Client: The target is an SCP domain-containing protein from Biomphalaria: MRNCGKLSDLPVWSLVLIVLFSRLGVSNSIELRRVLNVTSHRLVKRGTNGFSEEEKVAMVRAHNEARAKEGATDMLAMHWDDAIGSSAQAHADKCDFTHSTRSQRSNIGGHKVVGENLYYSTAKTVPKHALNAWYNEKKDYDFATTHCRLVCGHYTQIVWAKSYALGCGKKLCSTLTGAGAPRRNANYIVCQYGPAGNIIGDPMYIDGMACSECPPDRYCRESLCALEAFSRASYQSQLLVVCLLSVFVSLF

The starting minibinder is: MRLFYDPEEQSKAFKIFAKAIDAIDAGDLERAAELLKNATPEELLIIGYYLRKHLKYKPKGEDVMSI

Here is the predicted structure of the unmutated complex.
Amino acid sequence: MRNCGKLSDLPVWSLVLIVLFSRLGVSNSIELRRVLNVTSHRLVKRGTNGFSEEEKVAMVRAHNEARAKEGATDMLAMHWDDAIGSSAQAHADKCDFTHSTRSQRSNIGGHKVVGENLYYSTAKTVPKHALNAWYNEKKDYDFATTHCRLVCGHYTQIVWAKSYALGCGKKLCSTLTGAGAPRRNANYIVCQYGPAGNIIGDPMYIDGMACSECPPDRYCRESLCALEAFSRASYQSQLLVVCLLSVFVSLF
Amino acid sequence: MRLFYDPEEQSKAFKIFAKAIDAIDAGDLERAAELLKNATPEELLIIGYYLRKHLKYKPKGEDVMSI
């Protein structure tokens, strides 16, 4: 293949397509996984304060995986919201284990009120530890009776069907207040949710066939009501076709 | 049937719990009893949740909480 092997002759978009093709093709190969692992290890080793882009993606995925497991007719897919993330980070930076006030959680990212889950640990911590601790409250919740034995509000916010925007912050607090005696070297994680869930009198979701009651502007994707009808893999496949057509035309 | 606590109710109950545990650790059982004496039934359920977490993690030398 003489023409695709001559990178100096390719337009900028052809170079972008080659990179995207490598990622698509290597999602089925060891080579791309090694490159991504090296990049991931670099980013993760320095993520003591704030969420890295990789951590944002992972935290959105962890929420959506939990939400998809519920068997809800109307579960919206969550996406990361930078305004909510900044609000959550500002709260994490205070190193105070107390909920934001309602005014501090009002008018964030176009949402009148955002919900909030807080977590700390003095043990070694990654963001998914917070999600797992919150989601584990499901064991105390009976959906059929809407009865909670102890505390379920972190779980119910995670699976709140109408909450579709997520933002989180984190800080390694040398001193964390608001938990009685100060805690030293505490990993503090704050997540906020738009719109806020846990509305008294409202169900957290409607039980039934996944996606059977998605809003009209949403498509079923992986048991969630999502804004996009196509996956990134489908888009990358379309870009690959353009590259192959460019090579084909160059032969004639 | 409402089982969601608003954040302020949960934070209030957590603060009672945290002060009571600190008092117990300091050997001040009278202060711990005073802090718990006026807790509402709903607050005592929330305190029970935090006590369960405390008992799970304390033997490991860890402190892990959510509000």

Consultant: All structures and binding effects here are computed predictions, not measurements.

Client: Binder Lys19, in helix 1, has no steady target contact. Should the p.Lys19Glu mutant be expected to bind worse than the starting design?

Consultant: No, it is predicted to bind better and becomes the running best. Glu19 also stays off the target, while binder Leu3 gains contact with target Thr156. No direct interaction explains the improvement.

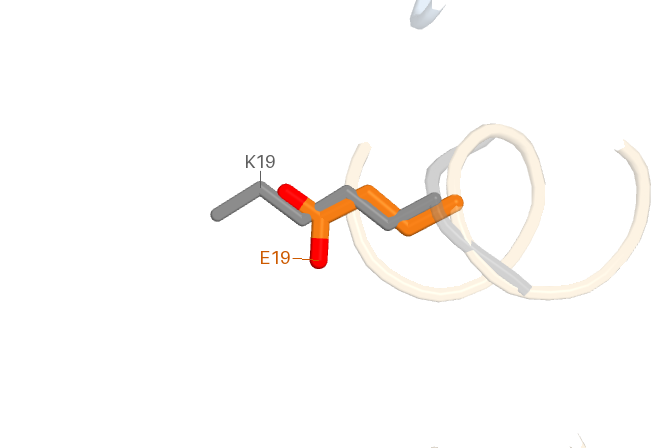
The p.Lys19Glu site, with the old side chain gray and the new one orange; target residues, blue in close-ups, are too distant to appear. In every panel, a dashed line is a polar contact in that particular model; some don't hold up in repeat predictions, and the text doesn't count them.

Client: Binder Leu3, in the N-terminal loop, rests against target Tyr141 and Thr156. Does p.Leu3Tyr weaken or strengthen predicted binding?

Consultant: It weakens it, so the running best stands. The pose shifts, with Tyr3 against target Arg102, Asn198 and Ile199, and binder Arg2 pairing backbones with target Ile200. These contacts may not repay the loss of leucine's packing.

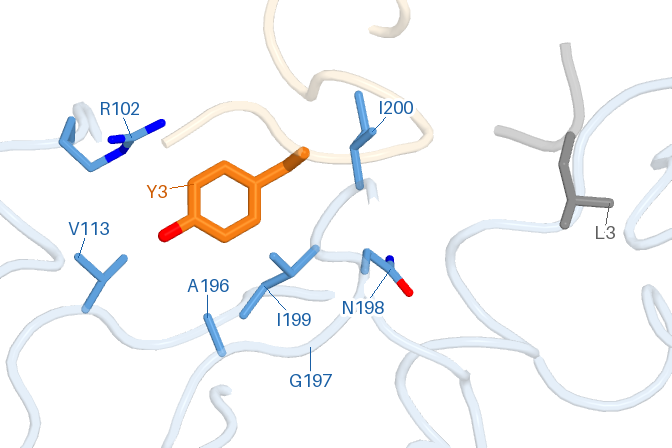
The p.Leu3Tyr site near target Arg102, Asn198 and Ile199, with the old binder laid onto the new pose.

Client: Binder Ser11, in helix 1, grazes target His99. Does p.Ser11Asp sacrifice predicted binding strength?

Consultant: Yes, modelled strength falls, and serine stays. Asp11 lies against target Thr98 and His99, but enclosing a larger, charged group there may cost more than the contact returns.

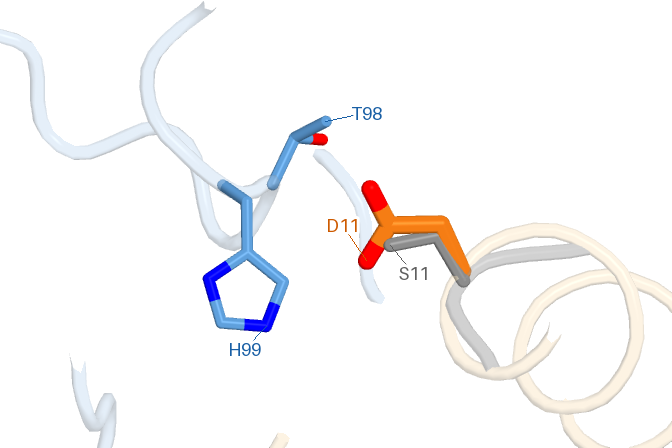
The p.Ser11Asp site beside target Thr98 and His99, with the old binder laid onto the new pose.

Client: Binder Ala13, also in helix 1, has no lasting target contact. Does p.Ala13Gln weaken or strengthen the modelled grip?

Consultant: It strengthens it, and this mutant becomes the running best. Gln13 does not engage the target either, so the effect is presumably indirect. Binder Tyr5 now meets target Cys152 and Gly153, and binder Pro7 meets target Arg105. Meanwhile binder Met1 leaves target His147, and binder Leu3 leaves target Tyr141 and Thr156.

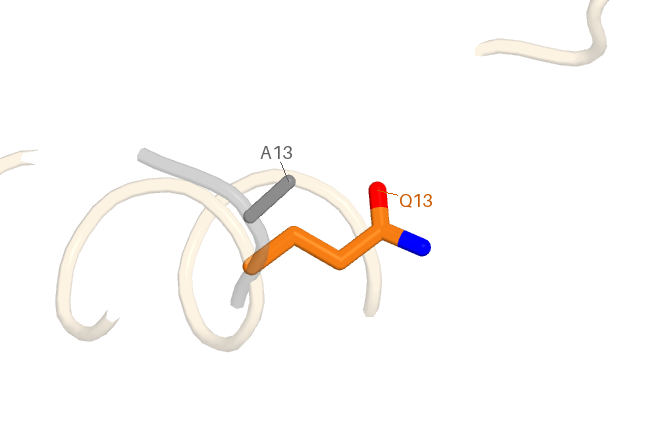
The p.Ala13Gln site, with no target residue near enough to draw.

Client: Binder Arg2 hydrogen-bonds to target Thr146, and binder Leu45, in helix 3, brushes target Arg149 and Leu150. Tell me whether p.Arg2Leu with p.Leu45Asp gains or loses predicted affinity.

Consultant: It loses a great deal of predicted affinity and is dropped. No reliable pose emerges, so the new contacts are unknown. Removing a hydrogen bond or putting charge in a hydrophobic position could each contribute.

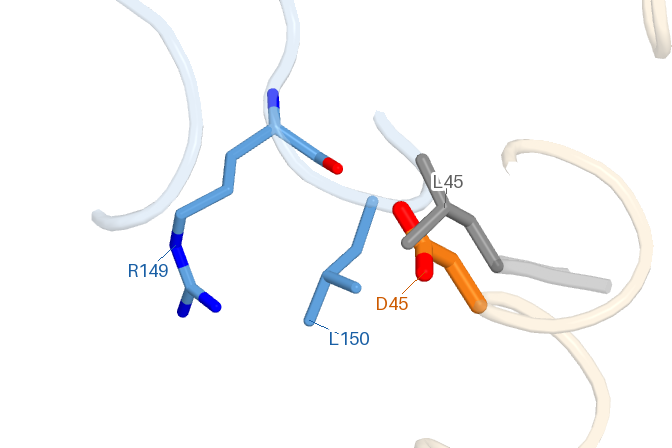
The p.Leu45Asp site near target Arg149 and Leu150, with the mutant laid onto the earlier pose.

Client: Binder Glu8, in helix 1, touches target Thr101 and hydrogen-bonds to the backbone of target Arg102. How does p.Glu8Arg fare against the running best?

Consultant: It fares far worse in the predictions. Arg8 still touches Thr101 but bonds to the backbone of target His99 instead, and binder Phe4, Tyr5 and Pro7 lose contacts. Glutamate's bond probably positions this end of the binder, and its negative charge may suit nearby target Arg102 and Arg105.

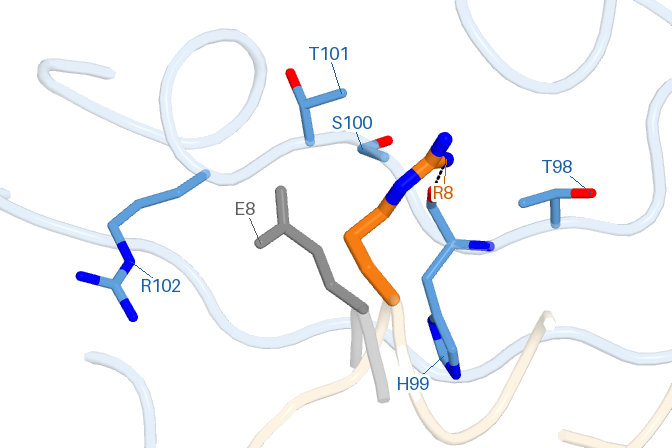
The p.Glu8Arg site with target His99, Thr101 and Arg102.

Client: Binder Glu8 thus keeps its partners, while binder Ser11 now touches target Thr98 and bonds to the target's His99 backbone. Should p.Glu8Trp with p.Ser11Gln be expected to bind worse than the running best?

Consultant: Yes, predicted binding is far worse. Gln11 retains serine's contacts, but Trp8 only skims target Ser100, Thr101, Arg102 and Arg105. Losing glutamate's hydrogen bond is a plausible cause, though glutamine's bulk may share the blame.

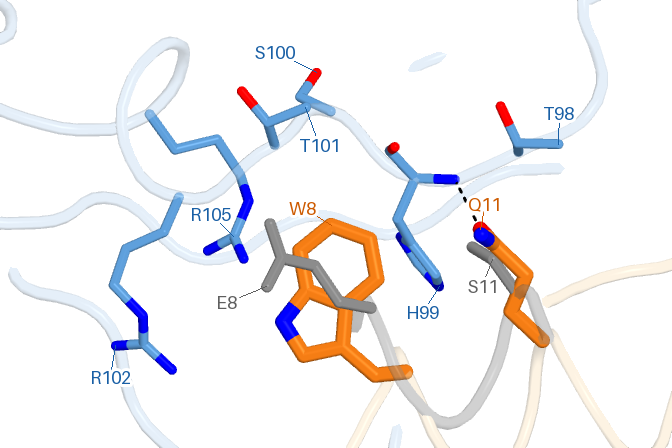
The p.Glu8Trp and p.Ser11Gln sites with target Thr98, His99, Thr101 and Arg102.

Client: Binder Asp22, in helix 1, bonds to the backbone of target Ala181 and forms a salt bridge with target Arg183. Does p.Asp22Glu weaken or strengthen predicted binding?

Consultant: It weakens it greatly, and the binder cannot be placed with confidence. The charge is unchanged, so glutamate's extra methylene probably carries the carboxylate out of position.

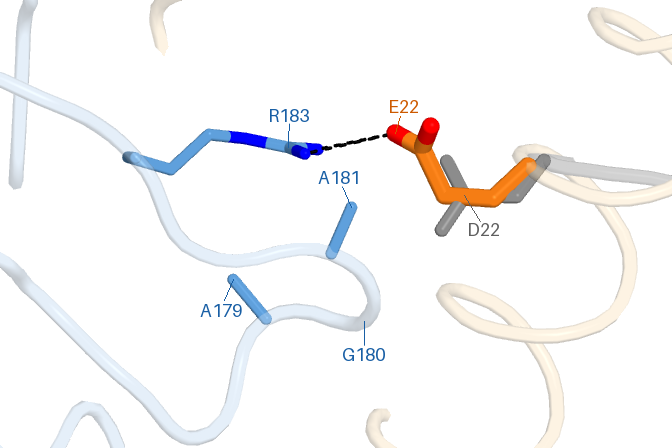
The p.Asp22Glu site with target Ala179, Gly180, Ala181 and Arg183.

Client: At that same aspartate, held by target Ala181 and Arg183, does p.Asp22Phe sacrifice modelled strength?

Consultant: Yes, the predicted loss is large, again without a trustworthy pose. A phenyl ring can supply neither the hydrogen bond nor the salt bridge. Together, these mutants suggest that both length and chemistry matter, and Asp22 stays.

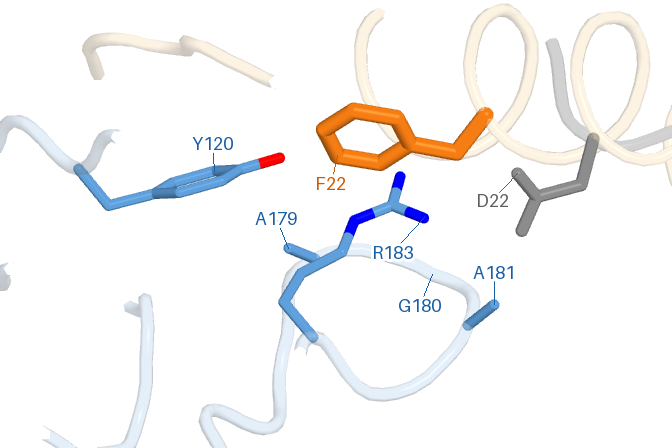
The p.Asp22Phe site with target Tyr120, Ala181 and Arg183.

Client: Binder Leu3 now only grazes target Cys148, and binder Pro59, in helix 3, has no steady target contact. Tell me whether p.Leu3Tyr with p.Pro59Ala gains or loses predicted affinity.

Consultant: It makes a large gain in predicted affinity and becomes the running best. Tyr3 lies against target Asn198 and Ile199, while binder Arg2, Phe4 and Tyr5 pick up target Ile200, Thr156 and Cys148, respectively. Tyrosine hurt earlier, but leucine now has little packing to give up, which may explain the reversal. Alanine may also suit the helix better than proline, so neither substitution can take sole credit.

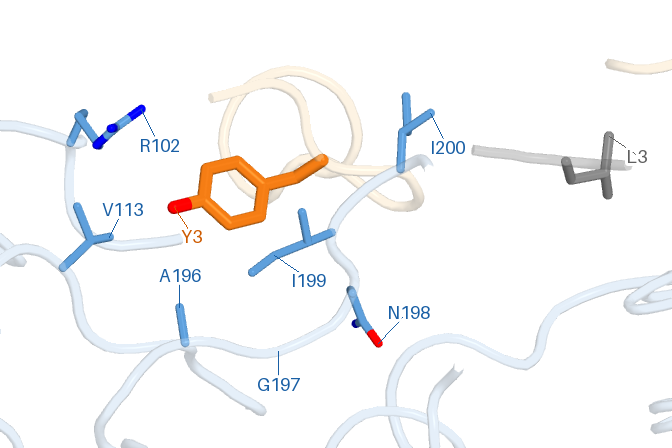
The p.Leu3Tyr site near target Asn198, Ile199 and Ile200, with the old binder laid onto the new pose.

Client: Binder Phe17, in helix 1, makes no regular target contact. How does p.Phe17Tyr fare against the running best?

Consultant: It is predicted to fare about equally and is not adopted. Tyr17 also stays off the target, which may be why its hydroxyl matters little. A new salt bridge between binder Asp6 and target Arg102 brings no evident benefit.

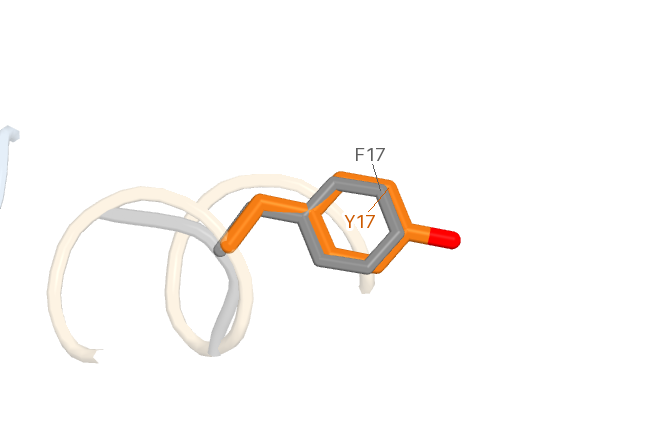
The p.Phe17Tyr site, with no target residue near enough to draw.

Client: Met65, in the binder's strand, nestles against target Phe97 and Tyr120 and pairs backbones with Tyr120. Should p.Met65Gly be expected to bind worse?

Consultant: Yes, it is predicted to bind worse than the running best. Gly65 keeps the backbone bond but has no side chain to cover those aromatic rings. Losing methionine's fit is the likely cost.

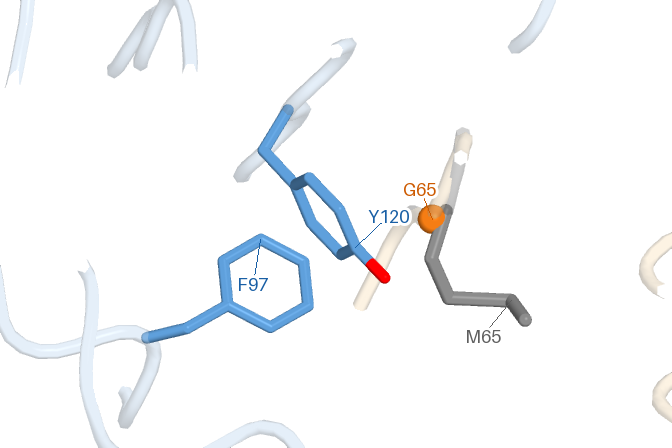
The p.Met65Gly site with target Phe97 and Tyr120.

Client: With binder Met65 still against those rings, does p.Met65Leu weaken or strengthen modelled binding?

Consultant: It weakens it sharply, so methionine stays. Leu65 keeps both the aromatic partners and the backbone bond, so the contacts do not explain the drop. Perhaps branched leucine fits awkwardly where flexible methionine adapts, making it costlier than glycine's gap.

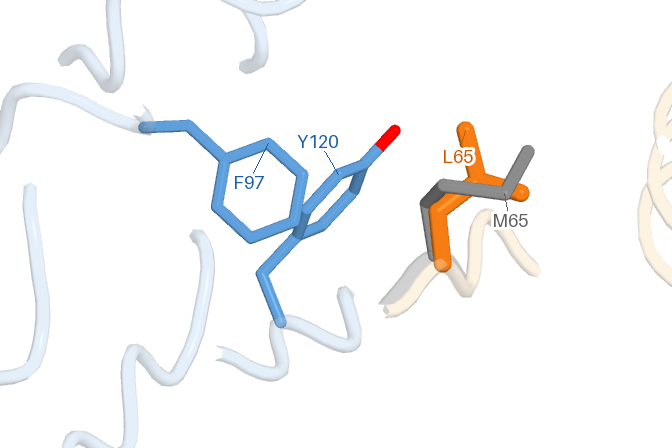
The p.Met65Leu site beside target Phe97 and Tyr120, with the old binder laid onto the new pose.

Client: Binder Asp63, just before the strand, hydrogen-bonds to target Tyr120 and Thr122 and forms a salt bridge with target Arg183. Does p.Asp63Ile, together with p.Met65Glu at the aromatic patch, sacrifice predicted strength?

Consultant: Yes, the computed loss is severe, and no dependable pose remains. The pair probably mismatches both sites, removing an acid beside arginine and adding one against aromatic rings, but their shares cannot be separated.

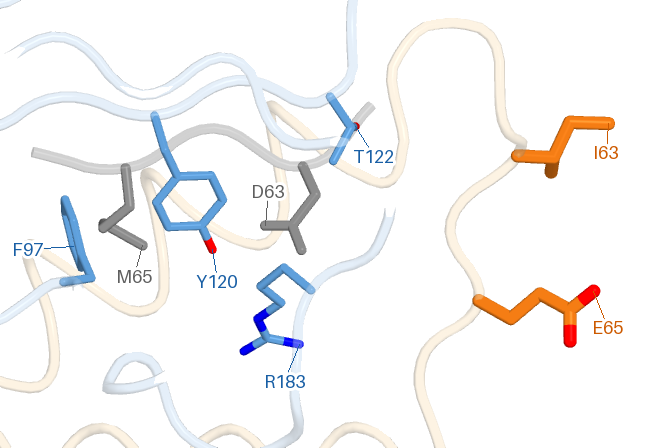
The p.Asp63Ile and p.Met65Glu sites near target Phe97, Tyr120, Thr122 and Arg183, with the mutant laid onto the earlier pose.

Client: Binder Glu8 still engages target Thr101 and Arg102, and binder Ser11 engages target Thr98 and His99. Does p.Glu8Thr with p.Ser11Gln weaken or strengthen the modelled grip?

Consultant: It weakens it greatly. Gln11 preserves serine's interactions, but Thr8 has no steady target partner, and binder Tyr5 and Pro7 lose packing. Threonine seems too short to replace glutamate, although a cost from glutamine remains possible.

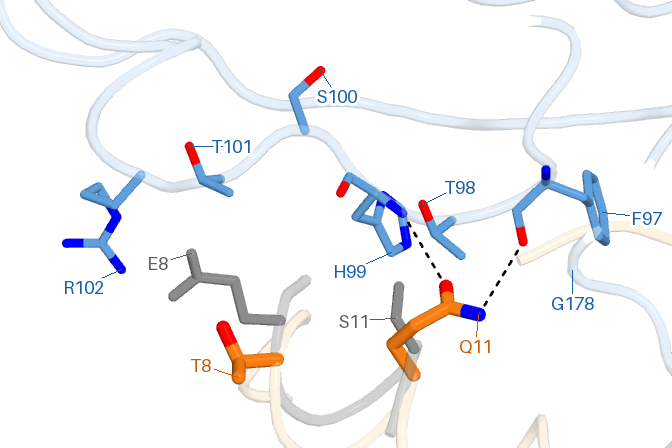
The p.Glu8Thr and p.Ser11Gln sites with target Thr98, His99, Thr101 and Arg102.

Client: Binder Arg2 leans on target Ile200 and pairs backbones with it. Tell me whether p.Arg2Lys gains or loses predicted affinity.

Consultant: Neither; predicted affinity is about unchanged, and arginine stays. Lys2 loses the packing but keeps the backbone bond, suggesting that the main chain matters more here.

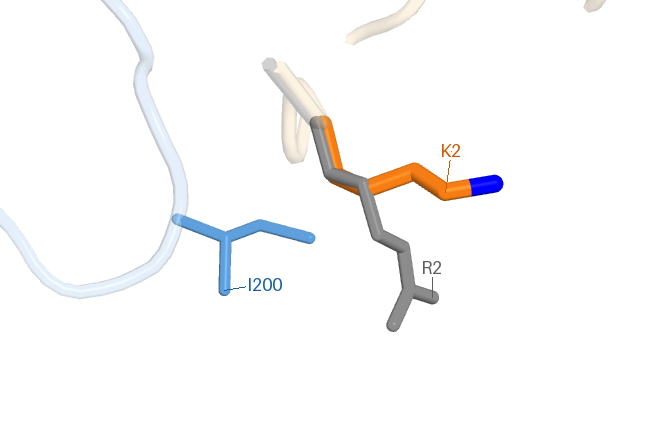
The p.Arg2Lys site with target Ile200.

Client: Binder Pro7, in helix 1, sits against target His99 and Arg105, while binder Asp63 holds target Tyr120, Thr122 and Arg183. How does p.Pro7Gly with p.Asp63Arg fare against the running best?

Consultant: It is predicted to fare worse and is set aside. Gly7 only brushes His99. Arg63 keeps its backbone bonds to Thr122 but loses the hydrogen bond to Tyr120 and brings positive charge beside Arg183. Repulsion and the loss of proline's packing may both contribute.

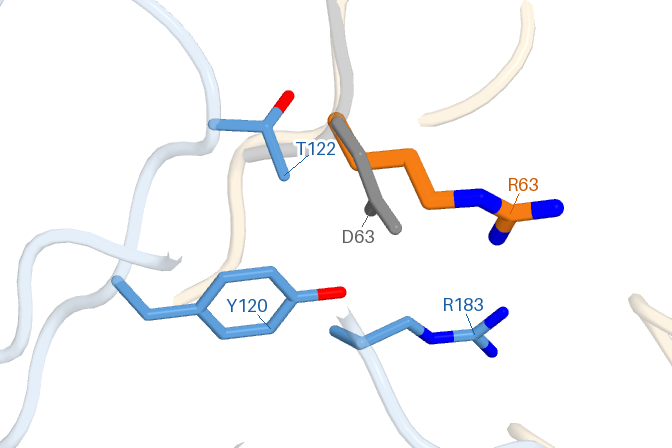
The p.Asp63Arg site with target Tyr120, Thr122 and Arg183.

Client: Which design is best overall?

Consultant: The one carrying p.Leu3Tyr, p.Ala13Gln, p.Lys19Glu and p.Pro59Ala. It has a confidently modelled interface and is predicted to bind far better than the start: MRYFYDPEEQSKQFKIFAEAIDAIDAGDLERAAELLKNATPEELLIIGYYLRKHLKYKAKGEDVMSI

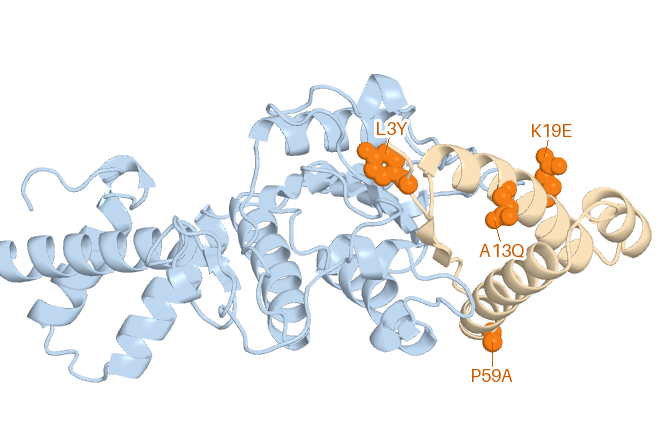
The whole final complex, with the target pale blue, the binder pale orange and side chains that differ from the start as orange spheres.

Client: What does this target want from a binder?

Consultant: The predictions favor an aromatic N-terminal loop, with binder Tyr3 and Phe4 on target Asn198 and Ile199, and binder Tyr5 on target Cys148 and Cys152. Tyr3, however, is favored only in the design that also has Gln13 and Ala59.

Along the binder's first helix, they favor glutamate at 8 and a small serine at 11, both bonding to target backbone, and a short acid at 22. Binder Asp22 and Asp63 both pair with target Arg183. The binder's C-terminal strand pairs backbones with target Leu118 and Tyr120, laying flexible Met65 against target Phe97 and Tyr120.

They disfavor arginine at binder position 8, aspartate at 11, glycine at 65, and the combinations that remove the acid at 8 or 63. Conservative changes look tolerable at 2 and 17, but even glutamate at 22 or leucine at 65 carries a large predicted cost.